The starting design is a 94-residue minibinder that rests its third and fourth helices against a surface made mostly of loops. Its target is the histidine biosynthesis bifunctional protein HisIE, possibly just one domain of it.

Target sequence: MAKEYTEELLIDFGSDGKKLLPVVTQDFTTKEVLILSFVNQEAFEETRRSGYATYWSRSRNELWKKGLTSGDLLRMEEIRINCEQNSLLYLVTPEGKGACHAKDESGMPFSSCYYRKITDSNKLEKI

Starting binder sequence: GELEEIIKEAETEEAAEALVKDPAEGKRLLRKYVREGRKKAKTEEQKETLDKLYSVGNKIIFYARKYPNLADLIKKIAKALNKEFARLFREILQ

On binder helix 3, R31 hydrogen-bonds to the backbone of target K97 and P109, while K27 and K39 form salt bridges with target D27 and E105. On helix 4, D51 pairs with target K97, and Y54 lies against target K97 and M108. Residues belong to the binder unless marked as the target's. All structures and outcomes here come from computer predictions, and none is measured. Each round is compared with the working design, the best sequence so far.

Q: What does R38D+R65E do to the starting design?

A: The pair is computed to be unfavorable. R38 on helix 3 sits near target K97, and R65 on helix 4 near target K31, so acids might seem a better match. However, R38 also hydrogen-bonds to the backbone of target S106, and R65 leans on target T29. The variant has no reliable placement to show what matters.

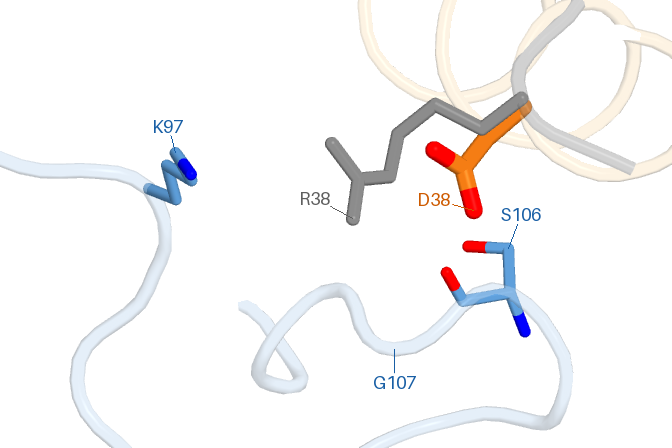
R38D, laid onto the earlier pose near target K97 and S106, with the old side chain gray, the new one orange and target residues blue. Each close-up shows one of several predicted models, with close polar atoms joined by dashes; the text follows the consensus of the predictions, so the two can differ.

Q: How does R31Y fare on helix 3?

A: The modelled interaction gets weaker. Arginine bonds to two target backbone sites while lying against target M108 and S111. Tyrosine probably cannot reproduce that arrangement, although its own position is uncertain.

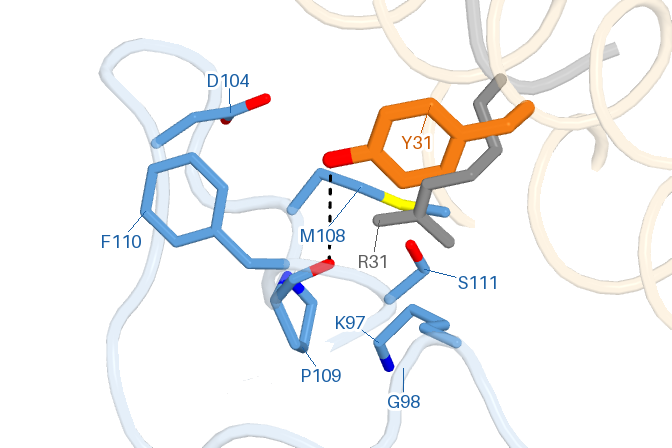
R31Y among target K97, M108, P109 and S111.

Q: What about V34M+K39R, both on helix 3?

A: This variant is expected to be a weaker binder. V34 touches target M108, and K39 pairs with target E105. The replacements preserve hydrophobicity and charge but add bulk, a possible cause that the uncertain structure cannot confirm.

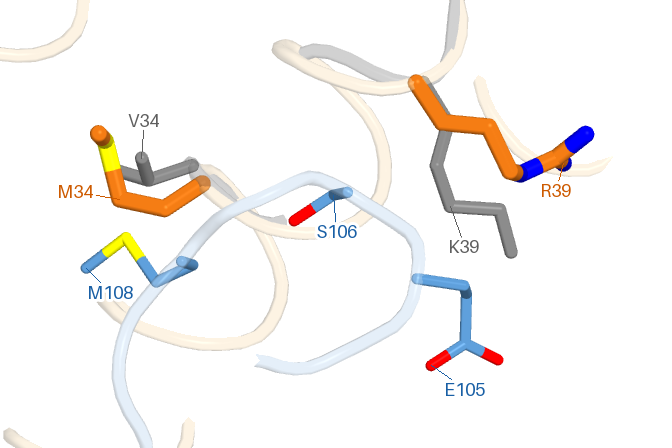
V34M and K39R beside target E105, S106 and M108.

Q: What follows from R38N+Y54L?

A: Together they are predicted to be harmful. Asparagine may be too short for arginine's bond to target S106, and leucine may cover target K97 and M108 less well than a ring. No dependable pose separates these explanations.

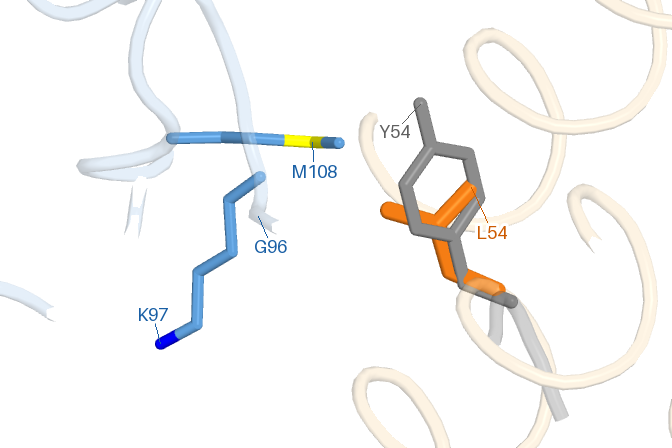
Y54L near target G96, K97 and M108.

Q: What happens with R31M+I61T?

A: The modelled interaction weakens, and the binder's placement is unclear. I61 on helix 4 only grazes target T29, whereas methionine cannot make R31's side-chain hydrogen bonds. That loss would fit the R31Y round, but neither change is tested alone.

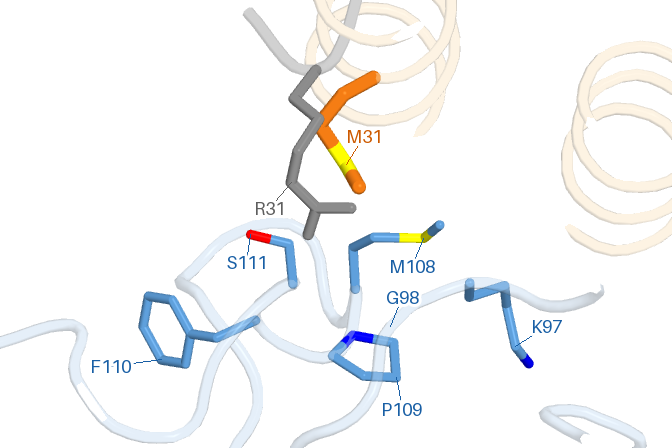
R31M near target K97, M108, P109 and S111.

Q: How does K39L do alone?

A: It is computed to be unfavorable. Leucine cannot form lysine's salt bridge with target E105, a plausible reason, though the new contacts are unresolved. The starting sequence remains the working design.

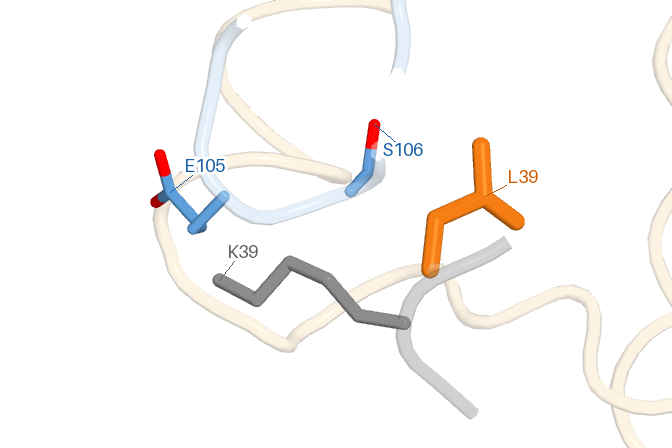
K39L, laid onto the earlier pose beside target E105 and S106.

Q: What does R38L+R65Y do?

A: The pair is predicted to be helpful and enters the working design. L38 gives up the bond to target S106, while Y65 rests against target F28 as well as T29. Both changes remove a positive charge near a target lysine, so added packing or less repulsion could be responsible.

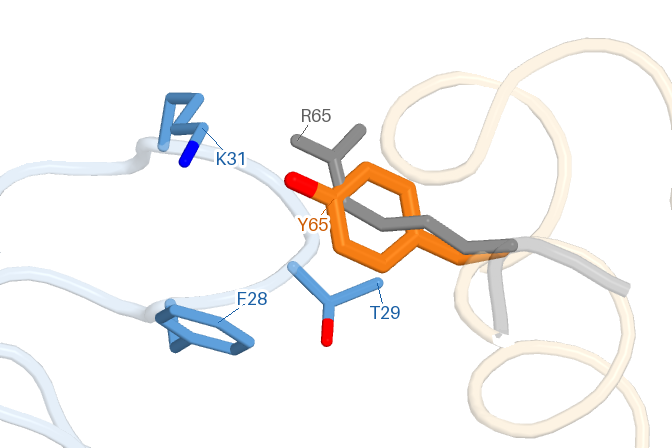
R65Y beside target F28, T29 and K31.

Q: What about the reversal L38R?

A: It is predicted to be harmless, with no clear gain, so L38 stays. Arginine regains the bond to target S106 but again approaches target K97, effects that may cancel. This points to Y65 as the source of the previous gain.

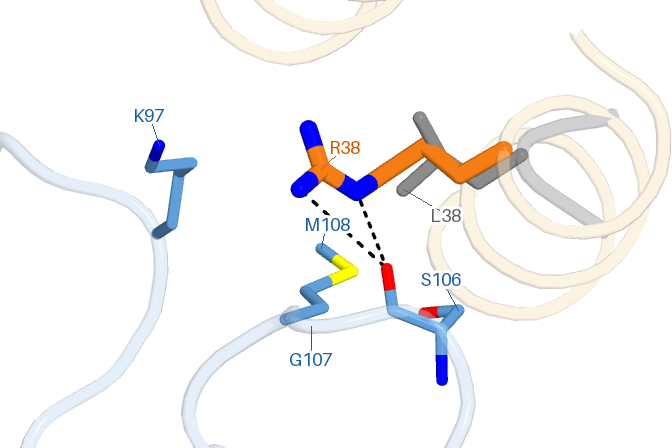
L38R near target K97, S106 and M108.

Q: How does A24H+I61Y fare?

A: The variant is expected to be a much weaker binder. A24 on helix 3 and I61 only brush target T30 and T29, respectively. Rings may crowd that loop, but there is no trustworthy pose to check.

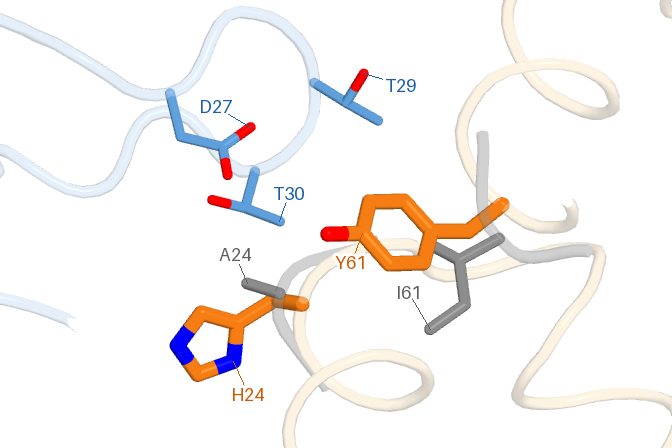
A24H and I61Y around target D27, T29 and T30.

Q: What follows from K27W+Y65Q?

A: The pair is computed to be strongly unfavorable. K27 lies against target T30, near acidic residues, and Y65 covers target F28 and T29. Losing the charge or the ring could matter, as could tryptophan's bulk; the new contacts are unknown.

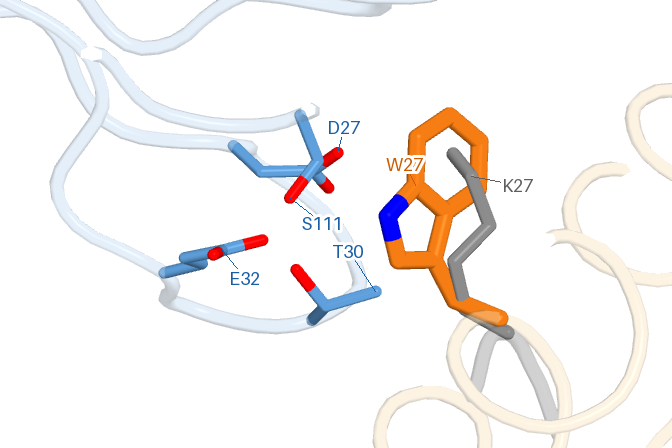
K27W among target D27, T30, E32 and S111.

Q: What happens with A24L+Y65R?

A: The modelled interaction stays about level, and neither change is kept. L24 reaches further than alanine, nestling against target T30 and E32. R65 bonds to the backbone of target T29 but leaves target F28 and sits near positive target K31. A gain at 24 may offset a loss at 65.

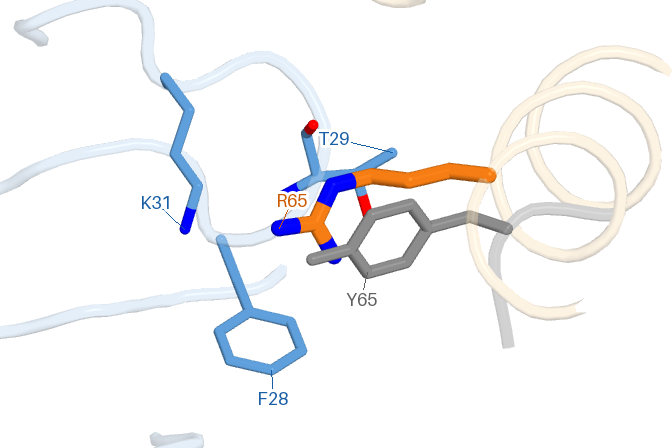
Y65R beside target F28, T29 and K31.

Q: And A24L+N58Q?

A: This pair is computed to be favorable, and both changes carry forward. L24 again meets target T30 and E32, and K27 gains a salt bridge with target E32. On helix 4, N58 has no lasting contact, but the longer glutamine hydrogen-bonds to the backbone of target G96. Either change may contribute.

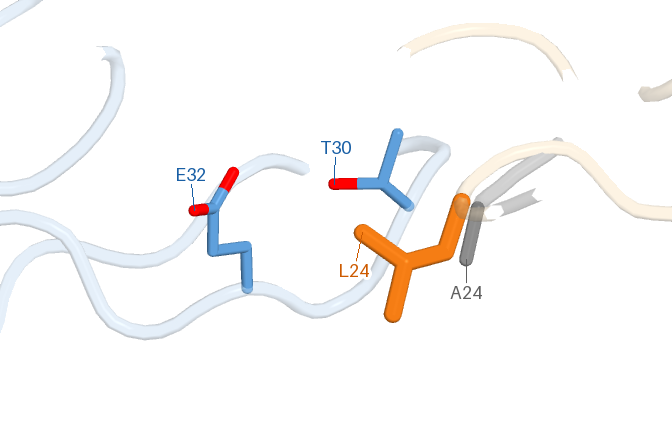
A24L next to target T30 and E32.

Q: What does K39R+Q58E do?

A: It is predicted to be harmful and is dropped. K39, by now only skimming target S106, becomes an arginine paired with target E105. However, E58 loses the bond to target G96, probably because glutamate cannot donate a hydrogen bond, and K27 loses its bridge to target E32. These losses may outweigh the new pairing.

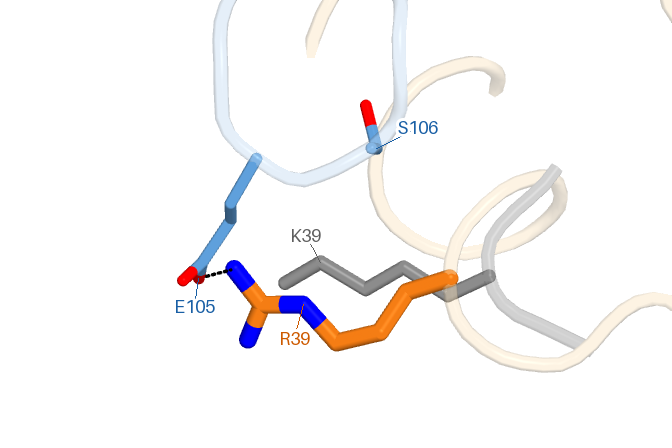
K39R beside target E105 and S106.

Q: How does L38R+S55L fare?

A: The modelled interaction gets stronger, and both join the working design. R38 again bonds to target S106. On helix 4, L55 rests on target G96, where serine has no steady partner. Q58 also adds a backbone bond to target P94, and D51 settles against target K97. Since L38R alone was neutral earlier, S55L is the likelier contributor, though the background differs.

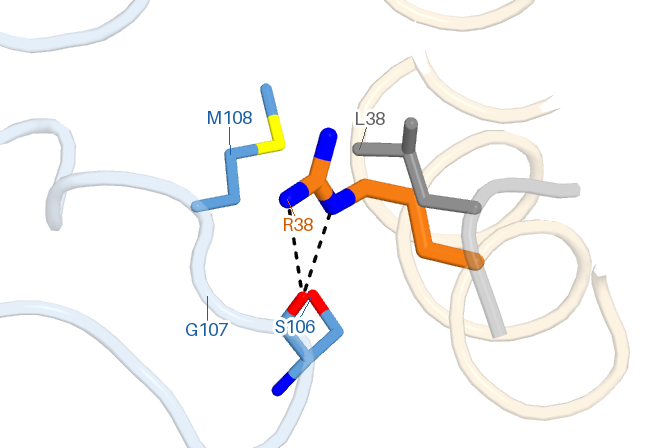
L38R near target S106, G107 and M108.

Q: What about D51M+L55E?

A: The modelled interaction gets far weaker. M51 touches target K97 and M108 but forfeits aspartate's salt bridge. E55 loses leucine's contact with target G96, and Q58 its bond to target P94. Extra packing, including L24 on target E32, apparently cannot compensate.

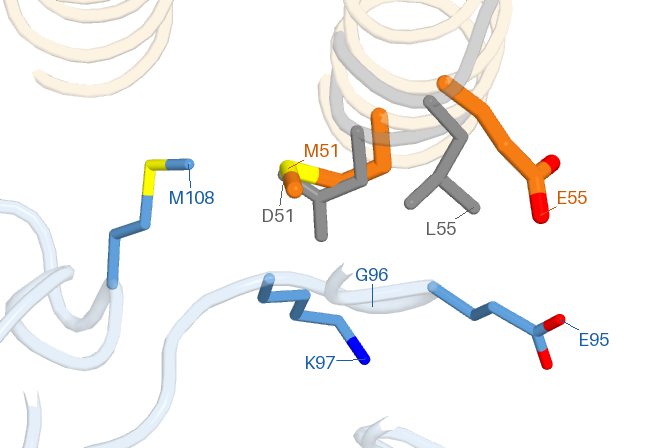
D51M and L55E around target G96, K97 and M108.

Q: What does Y54F do?

A: It is predicted to be harmless but no better, so Y54 stays. Both rings lie against target K97 and M108, suggesting that the hydroxyl adds little.

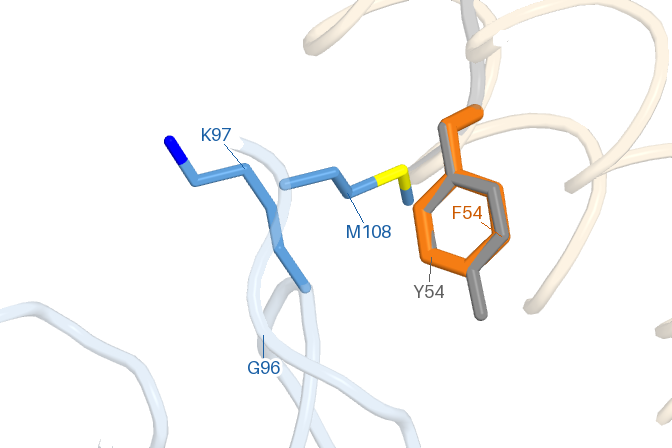
Y54F beside target G96, K97 and M108.

Q: What happens with F62Q on helix 4?

A: The variant is expected to be a stronger binder and becomes the working design. Glutamine keeps phenylalanine's contact with target T93 and adds a hydrogen bond to the backbone of target P94, while Y65 gains one to target K31. An amide seems to suit this accessible backbone better than a nonpolar ring.

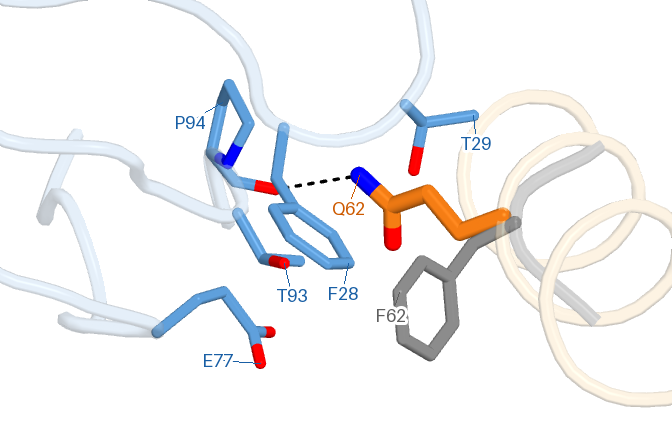
F62Q near target F28, T93 and P94.

The best design overall carries A24L+S55L+N58Q+F62Q+R65Y. Its interface is confidently modelled, and it is expected to be a much stronger binder than the start.

Final binder sequence: GELEEIIKEAETEEAAEALVKDPLEGKRLLRKYVREGRKKAKTEEQKETLDKLYLVGQKIIQYAYKYPNLADLIKKIAKALNKEFARLFREILQ

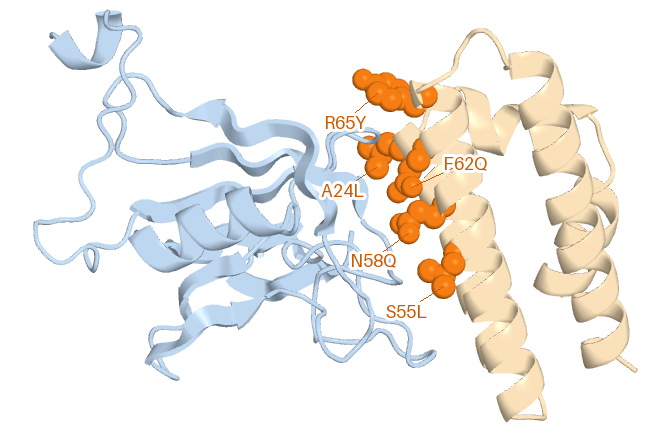
The final complex, with the target pale blue, the binder pale orange and side chains that differ from the start as orange spheres.

Against this target, the predictions favor long hydrogen-bond donors that reach its backbone: R31 to target K97 and P109, Q58 to target P94 and G96, and Q62 to target P94. They also favor packing by L24 on target T30 and E32, V34 and a ring at 54 on target M108, L55 on target G96, and Y65 on target F28 and T29. Charges pair through K27 with target D27 and E32, K39 with target E105, and D51 with target K97. Position 38 accepts arginine or leucine.

The predictions argue against replacing R31 or making position 39 nonpolar. With less certainty, because these changes come in pairs, they also disfavor losing the charge at 27 or 51, acids at 38, 55, 58 or 65, and rings at 24 and 61.